Redesigning a nanobody against ribosomal protein uS8

The target is the bacterial small ribosomal subunit protein uS8: MNFMDSISNMIIMLKNASLAGKESISFPSSKIKNAIAECLKKEGYVGQVSKKVKKGFPVLEIELVYTDKTPKITEVERISKQSRRVYFKMKDIHSIRNGSGLLVLSTPKGILSGKEARKEQVGGEALFKLW

The starting nanobody, numbered sequentially along its chain, is: QVQLQESGGGLVQAGGSLRLSCAASGSIFSISSFGWYRQAPGKEREFVATIDDEGDTDYADSVKGRFTISRDNAKNTVYLQMNSLKPEDTAVYYCAVAQNSPLRPTGVEYYWGQGTQVTVSS

In silico complex, binder last:
């Protein structure tokens, strides 16, 4: 049985739920998943993000976003993997698809989008991109 | 479709220690978290500890500093090290698992073990 890393699982499920037209999706809560969800919310890729307790477990609930019946999230790409970490310096962070996509990084200042990382003048590990 | 097997329960004197284990098997895709819960006779089941897939832990106030949760991802197994046991720790201890499946965008799946008895005598 092959393990899929937690971040890959999350972004694939976000994509699949969005393409299936779902109103929301839930994950068991974790610090990294919560931080990613808040980053996506801040950038308009997901809606409400809430933490609840269900069946005794902390759960992260994420509202999915649609524009003109089209999901906001249509594609995802995992960048950094355990076998190959990918790091960008602040100078090397560039817009995705002429500014129409999102790069998400793990930085010393937390989980930030590429735009936020440039504004905060930090580089970091490139986790994934989506559009 | 995930089966959970607890072990390590038993009778122990106050001040003693026990280590519980719980192995998950079956249709495992991506276990996001393991949890330990307990239920004393005549009481509701209560939270004891959780550990997520990043290794972050959370504990009930009544066990902080005495209990330690850990996981071995290669074996899909969670442990609960219980030190400085008190009679009020007497309960059936349940292992629980939460996971997602990327093939089903329906959310979290939950599975529970059958429990293992821990009895702390004074």
């Amino acid at each position: 049985m092959n393990f899929m890393d937690s971040i890959s699982n999350m972004i694939i499920m976000l994509k699949n739920a969005s393409l299936a037209g779902k109103e929301s999706i839930s994950f068991p809560s974790s610090k990294i998943k919560n931080a990613i969800a808040e980053c996506l919310k801040k950038e308009g890729y997901v809606g409400q993000v809430s933490k609840k307790v269900k069946k005794g477990f902390p759960v992260l609930e994420i509202e999915l976003v649609y524009t003109d019946k089209t999901p906001k999230i249509t594609e995802v790409e995992r960048i950094s993997k355990q076998s190959r970490r990918v790091y960008f310096k602040m100078k090397d962070i560039h817009s995705i698809r002429n500014g129409s996509g999102l790069l998400v990084l793990s930085t010393p200042k937390g989980i930030l989008s590429g735009k936020e990382a440039r504004k905060e003048q930090v580089g970091g590990e490139a986790l994934f991109k989506l559009w | 479709q995930v089966q959970l097997q607890e072990s390590g329960g038993g009778l122990v004197q106050a001040g003693g220690s026990l280590r519980l284990s719980c192995a998950a098997s079956g249709s495992i895709f991506s276990i996001s978290s393991f949890g330990w819960y307990r239920q004393a006779p005549g009481k509701e089941r209560e939270f004891v500890a959780t550990i997520d897939d990043e290794g972050d832990t959370d504990y009930a106030d009544s066990v902080k500093g005495r209990f330690t949760i850990s996981r071995d991802n290669a074996k899909n197994t969670v442990y609960l090290q219980m030190n400085s046991l008190k009679p009020e720790d007497t309960a059936v201890y349940y292992c629980a698992v939460a996971q997602n499946s990327p093939l089903r965008p329906t959310g979290v799946e939950y599975y529970w073990g059958q429990g293992t008895q821990v009895t702390v005598s004074s």

All structures and effects on binding described here are computed predictions, not measurements.

Is predicted binding worse or better with A96->F in the binder's CDR3?

Result: Far worse. A96 rests against target F57, and with phenylalanine in its place the binder has no reliable modelled position on the target. The small methyl group probably leaves room for the target's ring, which a second ring would crowd. The starting design remains the parent sequence, the best so far and the one on which a variant is built.

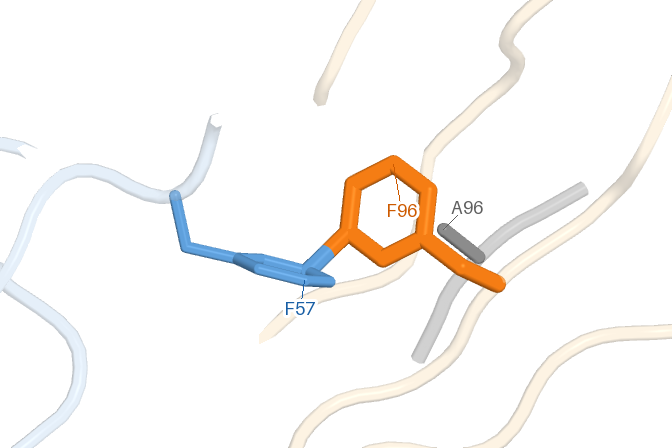
A96->F beside target F57, with the old side chain in gray, the new one in orange and target residues in blue. Each close-up shows one of several predicted models, with close polar atoms joined by dashes; the description keeps to bonds found in a majority of the models.

Is the version with V97->P in CDR3 expected to be a better binder than the parent sequence?

Result: No, it is predicted to be a far poorer one. V97 only grazes target F57, yet the variant yields no trustworthy complex. Proline restricts the backbone and lacks an amide hydrogen, so it may distort the base of CDR3. V97 stays.

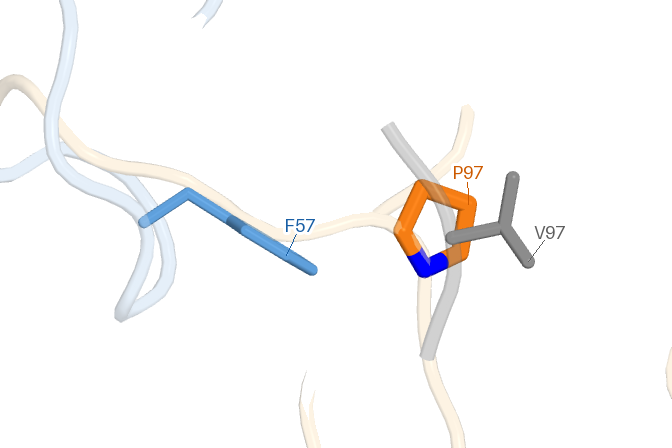
V97->P near target F57, with the variant laid onto the earlier design's pose.

True or false: the CDR3 variant V108->L is predicted to outperform the parent sequence.

Result: True, modelled binding improves. V108 lies against target S26, F27 and P28. Leucine keeps those contacts and also reaches target V59, while binder E54 gains contact with target S30. The longer hydrophobic side chain seems to fill this patch of the target's strands more fully. V108->L joins the parent sequence.

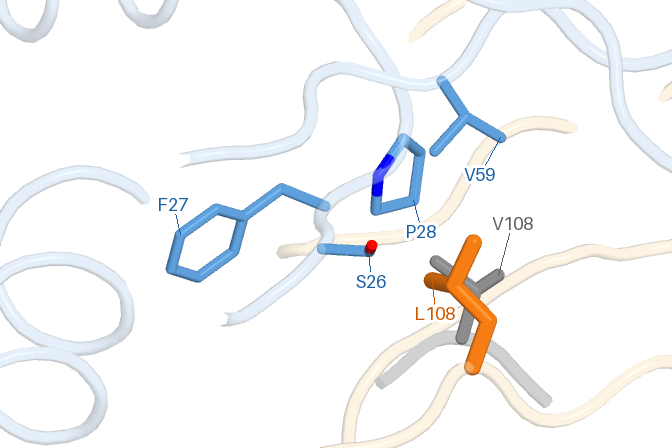
V108->L with target S26, F27, P28 and V59.

Is it true that S33->Y in CDR1 lowers predicted binding relative to the parent sequence?

Result: Yes, by a wide margin. Binder S33 sits against target F57, whereas the tyrosine variant cannot be placed on the target with confidence. As at binder position 96, the likely explanation is too little space for another aromatic ring. Serine is kept.

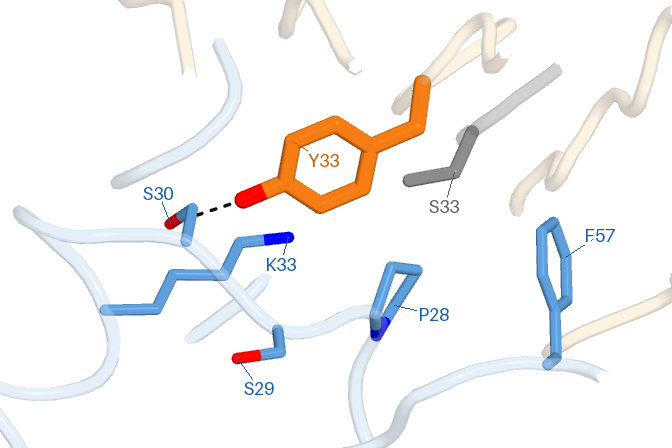
S33->Y with target P28, S29, S30, K33 and F57.

Does S30->M in the binder's CDR1 make modelled binding worse or better?

Result: Neither, it is about unchanged. Binder S30 brushes target M4, D5 and S6, and methionine brushes only S6. The longer side chain apparently finds no hydrophobic surface to settle on, and the parent sequence stands.

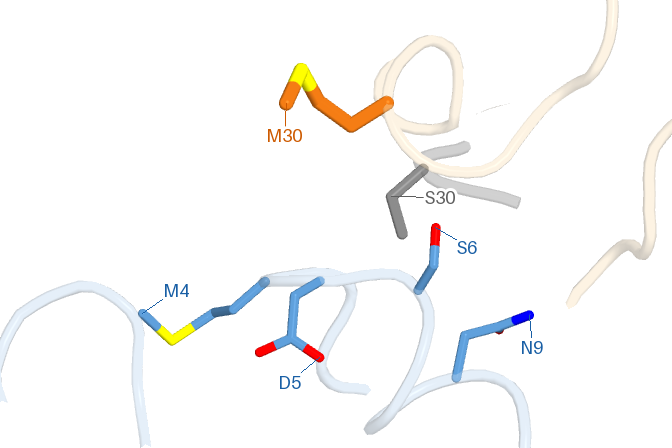
S30->M with target M4, D5, S6 and N9.

Does S30->D + D53->Y + S101->I, a substitution in each CDR, give a better predicted binder than the parent sequence?

Result: No, a far poorer one. Binder D30 turns a light touch into packing against target D5 and hydrogen bonds to the D5 backbone and to N9. In CDR2, however, D53 had a hydrogen bond to target S6 and a salt bridge to target K33, and tyrosine makes no lasting contact. I101, like the serine before it, only skims target M13. Binder S33 also loses target F57, and binder E54 loses target S30 and I32.

Putting a bulky ring in place of a well-paired aspartate is a plausible cause, but the substitutions come together and none can be singled out. The variant is dropped.

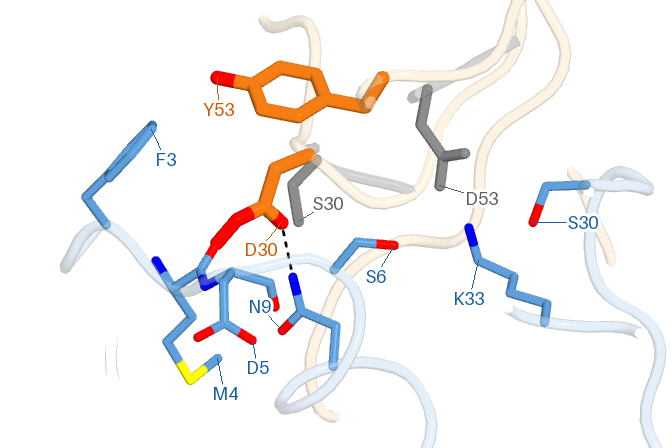
S30->D + D53->Y with target F3, M4, D5, S6, N9, S30 and K33.

True or false: V97->P, now made alongside L108, would beat the parent sequence in predicted binding.

Result: False, it falls far short. Valine again has only a glancing contact with target F57, and proline again leaves the binding arrangement uncertain. The added packing at binder position 108 does not make up for what is probably a backbone problem, so valine remains.

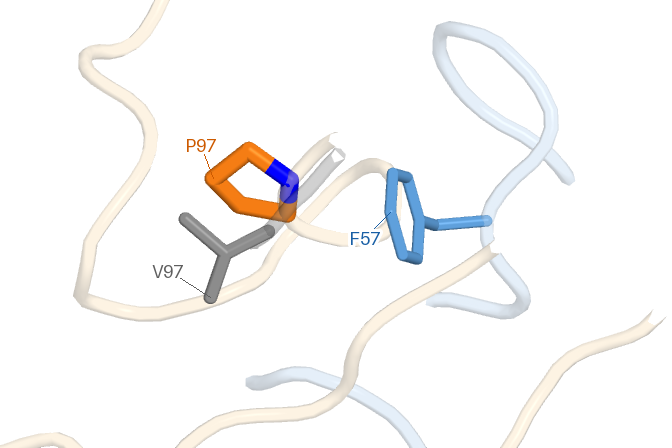
V97->P and target F57, with the variant superimposed on the earlier design's pose.

Is the CDR1 variant S30->G expected to bind more poorly than the parent sequence?

Result: Yes, predicted binding is weaker. The binder's serine lightly touches target M4, D5 and S6, and glycine lightly touches M4 and N9. So small a shift in contacts does not explain the loss. The parent sequence is unchanged.

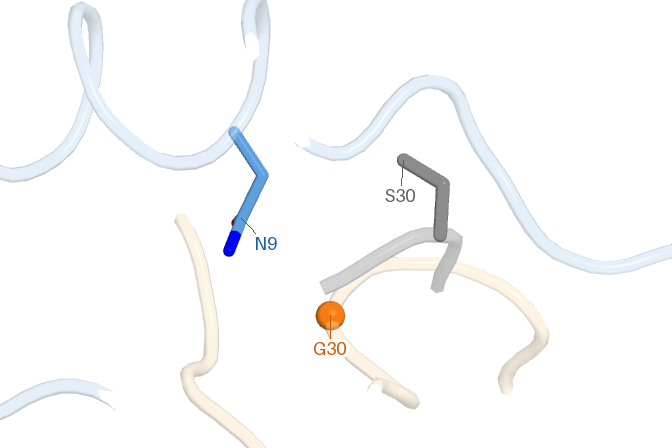
S30->G near target N9, with the old binder laid onto the new pose.

Is computed binding worse or better with I28->S in CDR1?

Result: Worse. I28 has no consistent contact with the target, and serine just reaches target F3 and M4. Elsewhere, hydrogen bonds appear between the backbones of binder S30 and target M4, from binder S32 to target K33, and from the binder's P102 backbone to target N16. Binder I31 loses its packing against target N9, and binder D53 its salt bridge to K33. These scattered changes suggest that a hydrophobic residue at position 28 helps set the loop's shape. Serine is not adopted.

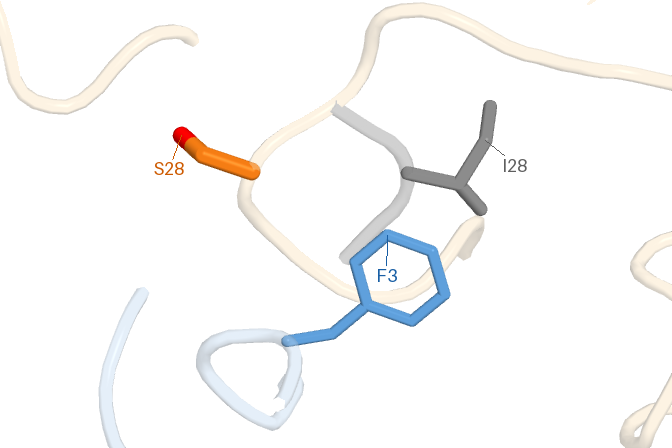
I28->S near target F3, with the old binder superimposed on the new pose.

Is the I28->L version predicted to be a better binder than the parent sequence?

Result: Yes, it comes out ahead. Neither isoleucine nor leucine holds a steady contact with the target, so the contacts offer no explanation. Leucine stays hydrophobic but branches farther from the backbone, which might suit the conformation of CDR1. The parent sequence now carries I28->L + V108->L.

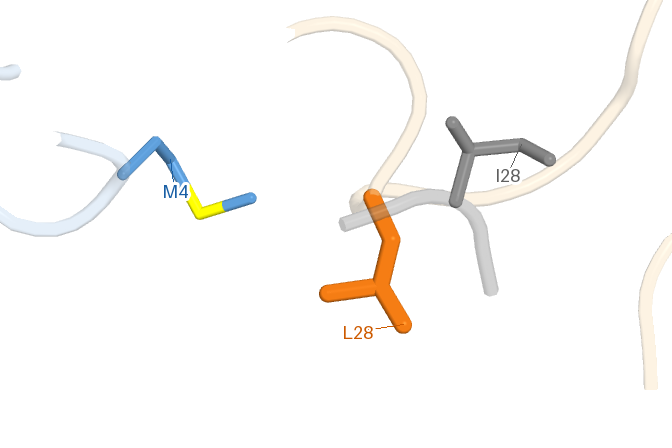
I28->L with target M4.

True or false: S30->G + I31->G + S101->N, spanning CDR1 and CDR3, is expected to outperform the parent sequence.

Result: True, predicted binding is stronger. Where binder S30 only grazed target M4 and S6, the G30 backbone hydrogen bonds to the M4 backbone and to N9. Binder position 31 trades packing against target D5, S6 and N9 for a backbone hydrogen bond to target K33. N101, like serine, hardly meets target M13. Binder N100 gains a backbone hydrogen bond to target N9 and binder P102 gains contact with target I12, although binder D53 loses its salt bridge to K33.

Adjacent glycines may let CDR1 bend close enough to bond through its backbone. S30->G alone was unfavorable in an earlier parent sequence, so context appears to matter, and no single substitution can take the credit. All three are carried forward.

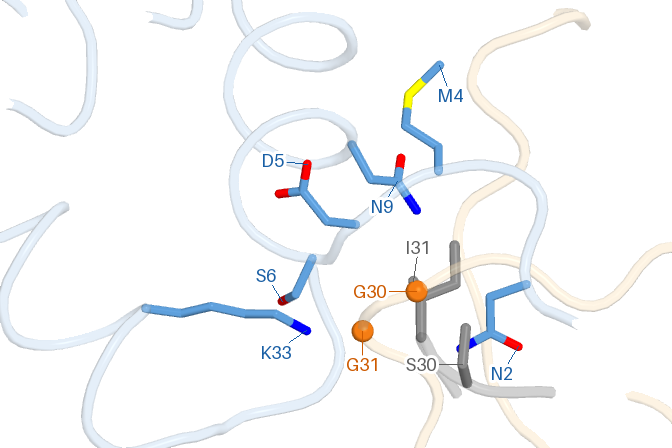
S30->G + I31->G with target N2, M4, D5, S6, N9 and K33.

Is it true that T106->S in CDR3 weakens modelled binding compared with the parent sequence?

Result: No, the two are comparable. T106 skims target M13, K22 and I25, and serine still skims M13 and K22. Threonine's extra methyl group seems to contribute little, but with no gain from removing it, T106 stays.

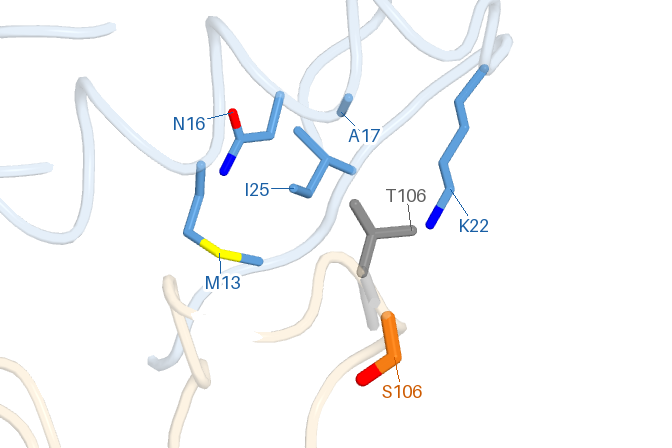
T106->S with target M13, N16, A17, K22 and I25.

Does predicted binding get worse or better with D52->S in CDR2?

Result: Neither, it stays about the same. D52 presses against target S30, while serine makes only faint contact with target S29 and S30. Binder E54 gains a hydrogen bond to target S6 as binder D53 loses its own. E54 also gives up its bonds to the backbone of target K31 and I32, while binder D56 bonds to the K31 backbone and meets target S30. This polar loop appears able to swap partners at little cost. D52 is retained.

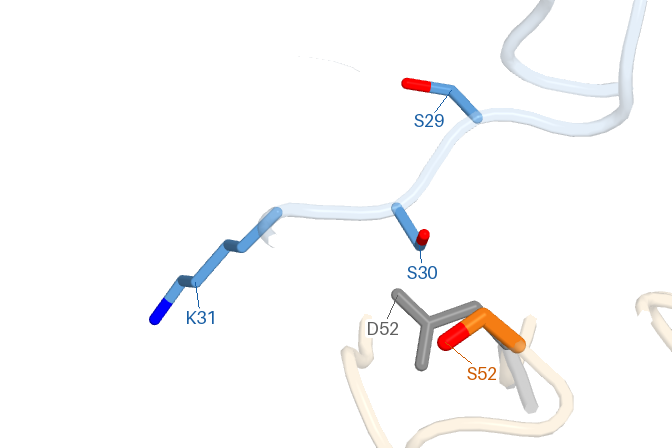
D52->S with target S29, S30 and K31.

Would F34->Y in CDR1 make a better predicted binder than the parent sequence?

Result: No, they are on par. Either ring makes only marginal contact with target F57, and the added hydroxyl finds no partner on the target. The parent sequence keeps F34.

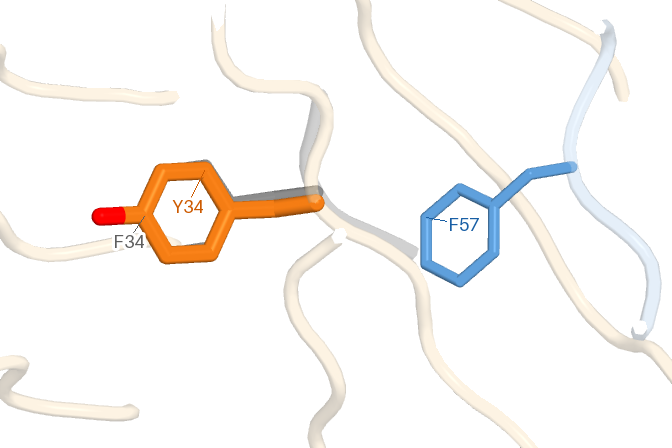
F34->Y with target F57.

True or false: the CDR3 variant P102->R would surpass the parent sequence in computed binding.

Result: False, it is predicted to underperform. P102 nestles against target M4, N9 and I12. Arginine keeps M4, adds target M13 and bonds through its backbone to target N16, but leaves N9 and I12. Binder D53 regains its salt bridge to target K33 and binder P105 meets target A20, while binder D56 loses its packing against target K31 and binder N100 its backbone bond to N9. Compact, rigid proline probably holds the loop against the target's helix better than a long, charged side chain does, and it is kept.

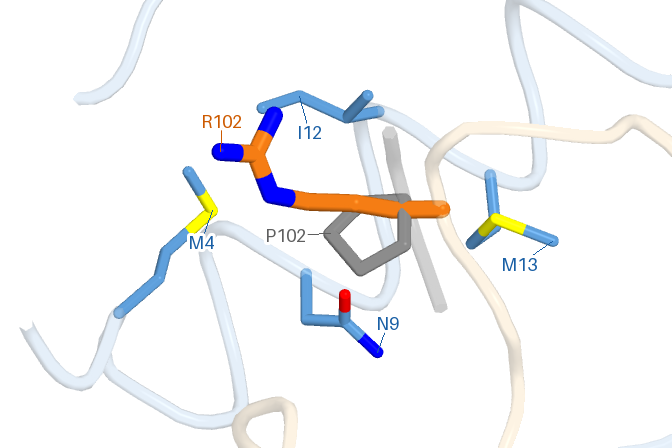
P102->R with target M4, N9, I12 and M13.

Is the CDR1 variant G31->M predicted to bind more poorly than the parent sequence?

Result: Yes, far more poorly. In place of glycine's backbone hydrogen bond to target K33, methionine lies against target S6, N9, M10, F27 and K33, and binder D53 recovers its salt bridge. However, binder G30 loses its backbone bonds to target M4 and N9, and binder E54 loses its hydrogen bond to target S30. The large side chain may prop the loop away from the target, which would fit the absence of those backbone bonds in the parent sequence just before the glycines arrived. G31 stays.

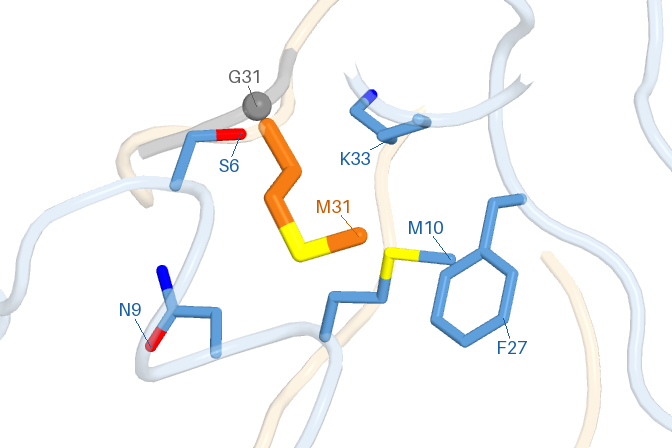
G31->M with target S6, N9, M10, F27 and K33.

The best design overall carries I28->L + S30->G + I31->G + S101->N + V108->L. It is predicted to bind far better than the starting nanobody, and its interface is modelled with confidence.

Its sequence is: QVQLQESGGGLVQAGGSLRLSCAASGSLFGGSSFGWYRQAPGKEREFVATIDDEGDTDYADSVKGRFTISRDNAKNTVYLQMNSLKPEDTAVYYCAVAQNNPLRPTGLEYYWGQGTQVTVSS

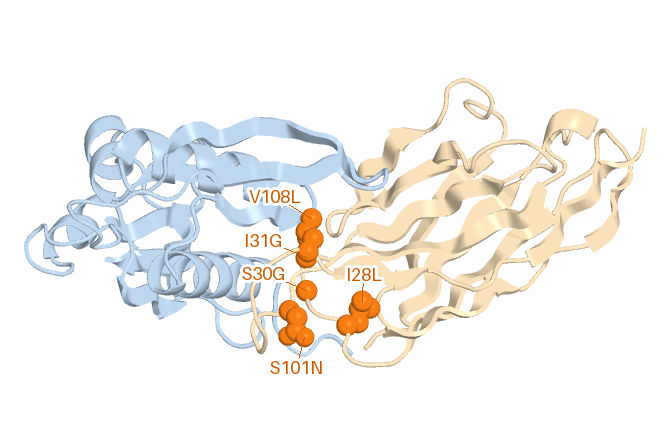
The whole final complex, with the target in pale blue, the binder in pale orange and the side chains that differ from the start as orange spheres.

The predictions favor a binder that makes room for target F57. Binder S33, Y37, T50, A96, A98 and Y110 surround that ring, and positions 33 and 96 fare far better small than aromatic. Nearby, leucine is preferred to valine at binder position 108, where it covers target S26, F27, P28 and V59.

Along the target's N-terminal loop and first helix, they favor close backbone contact. In the final design binder L28 bonds backbone to backbone with target F3, and the glycines at 30 and 31, which arrived together with N101, bond to target M4, N9 and K33. Binder N100 and a compact P102 engage the helix from CDR3. In CDR2, acidic D52, D53, E54 and D56 meet target S6 and the stretch from S30 to I32, with serine an equal option at 52. Conservative substitutions at binder positions 34 and 106 make little difference.

The predictions argue against aromatic rings at binder positions 33 and 96, proline at 97, serine at 28, arginine at 102, methionine at 31 and glycine at 30 on its own. They also give little reason to chase the salt bridge between binder D53 and target K33: the best design lacks it, and the variants that restore it lose backbone hydrogen bonds elsewhere and are predicted to bind less well.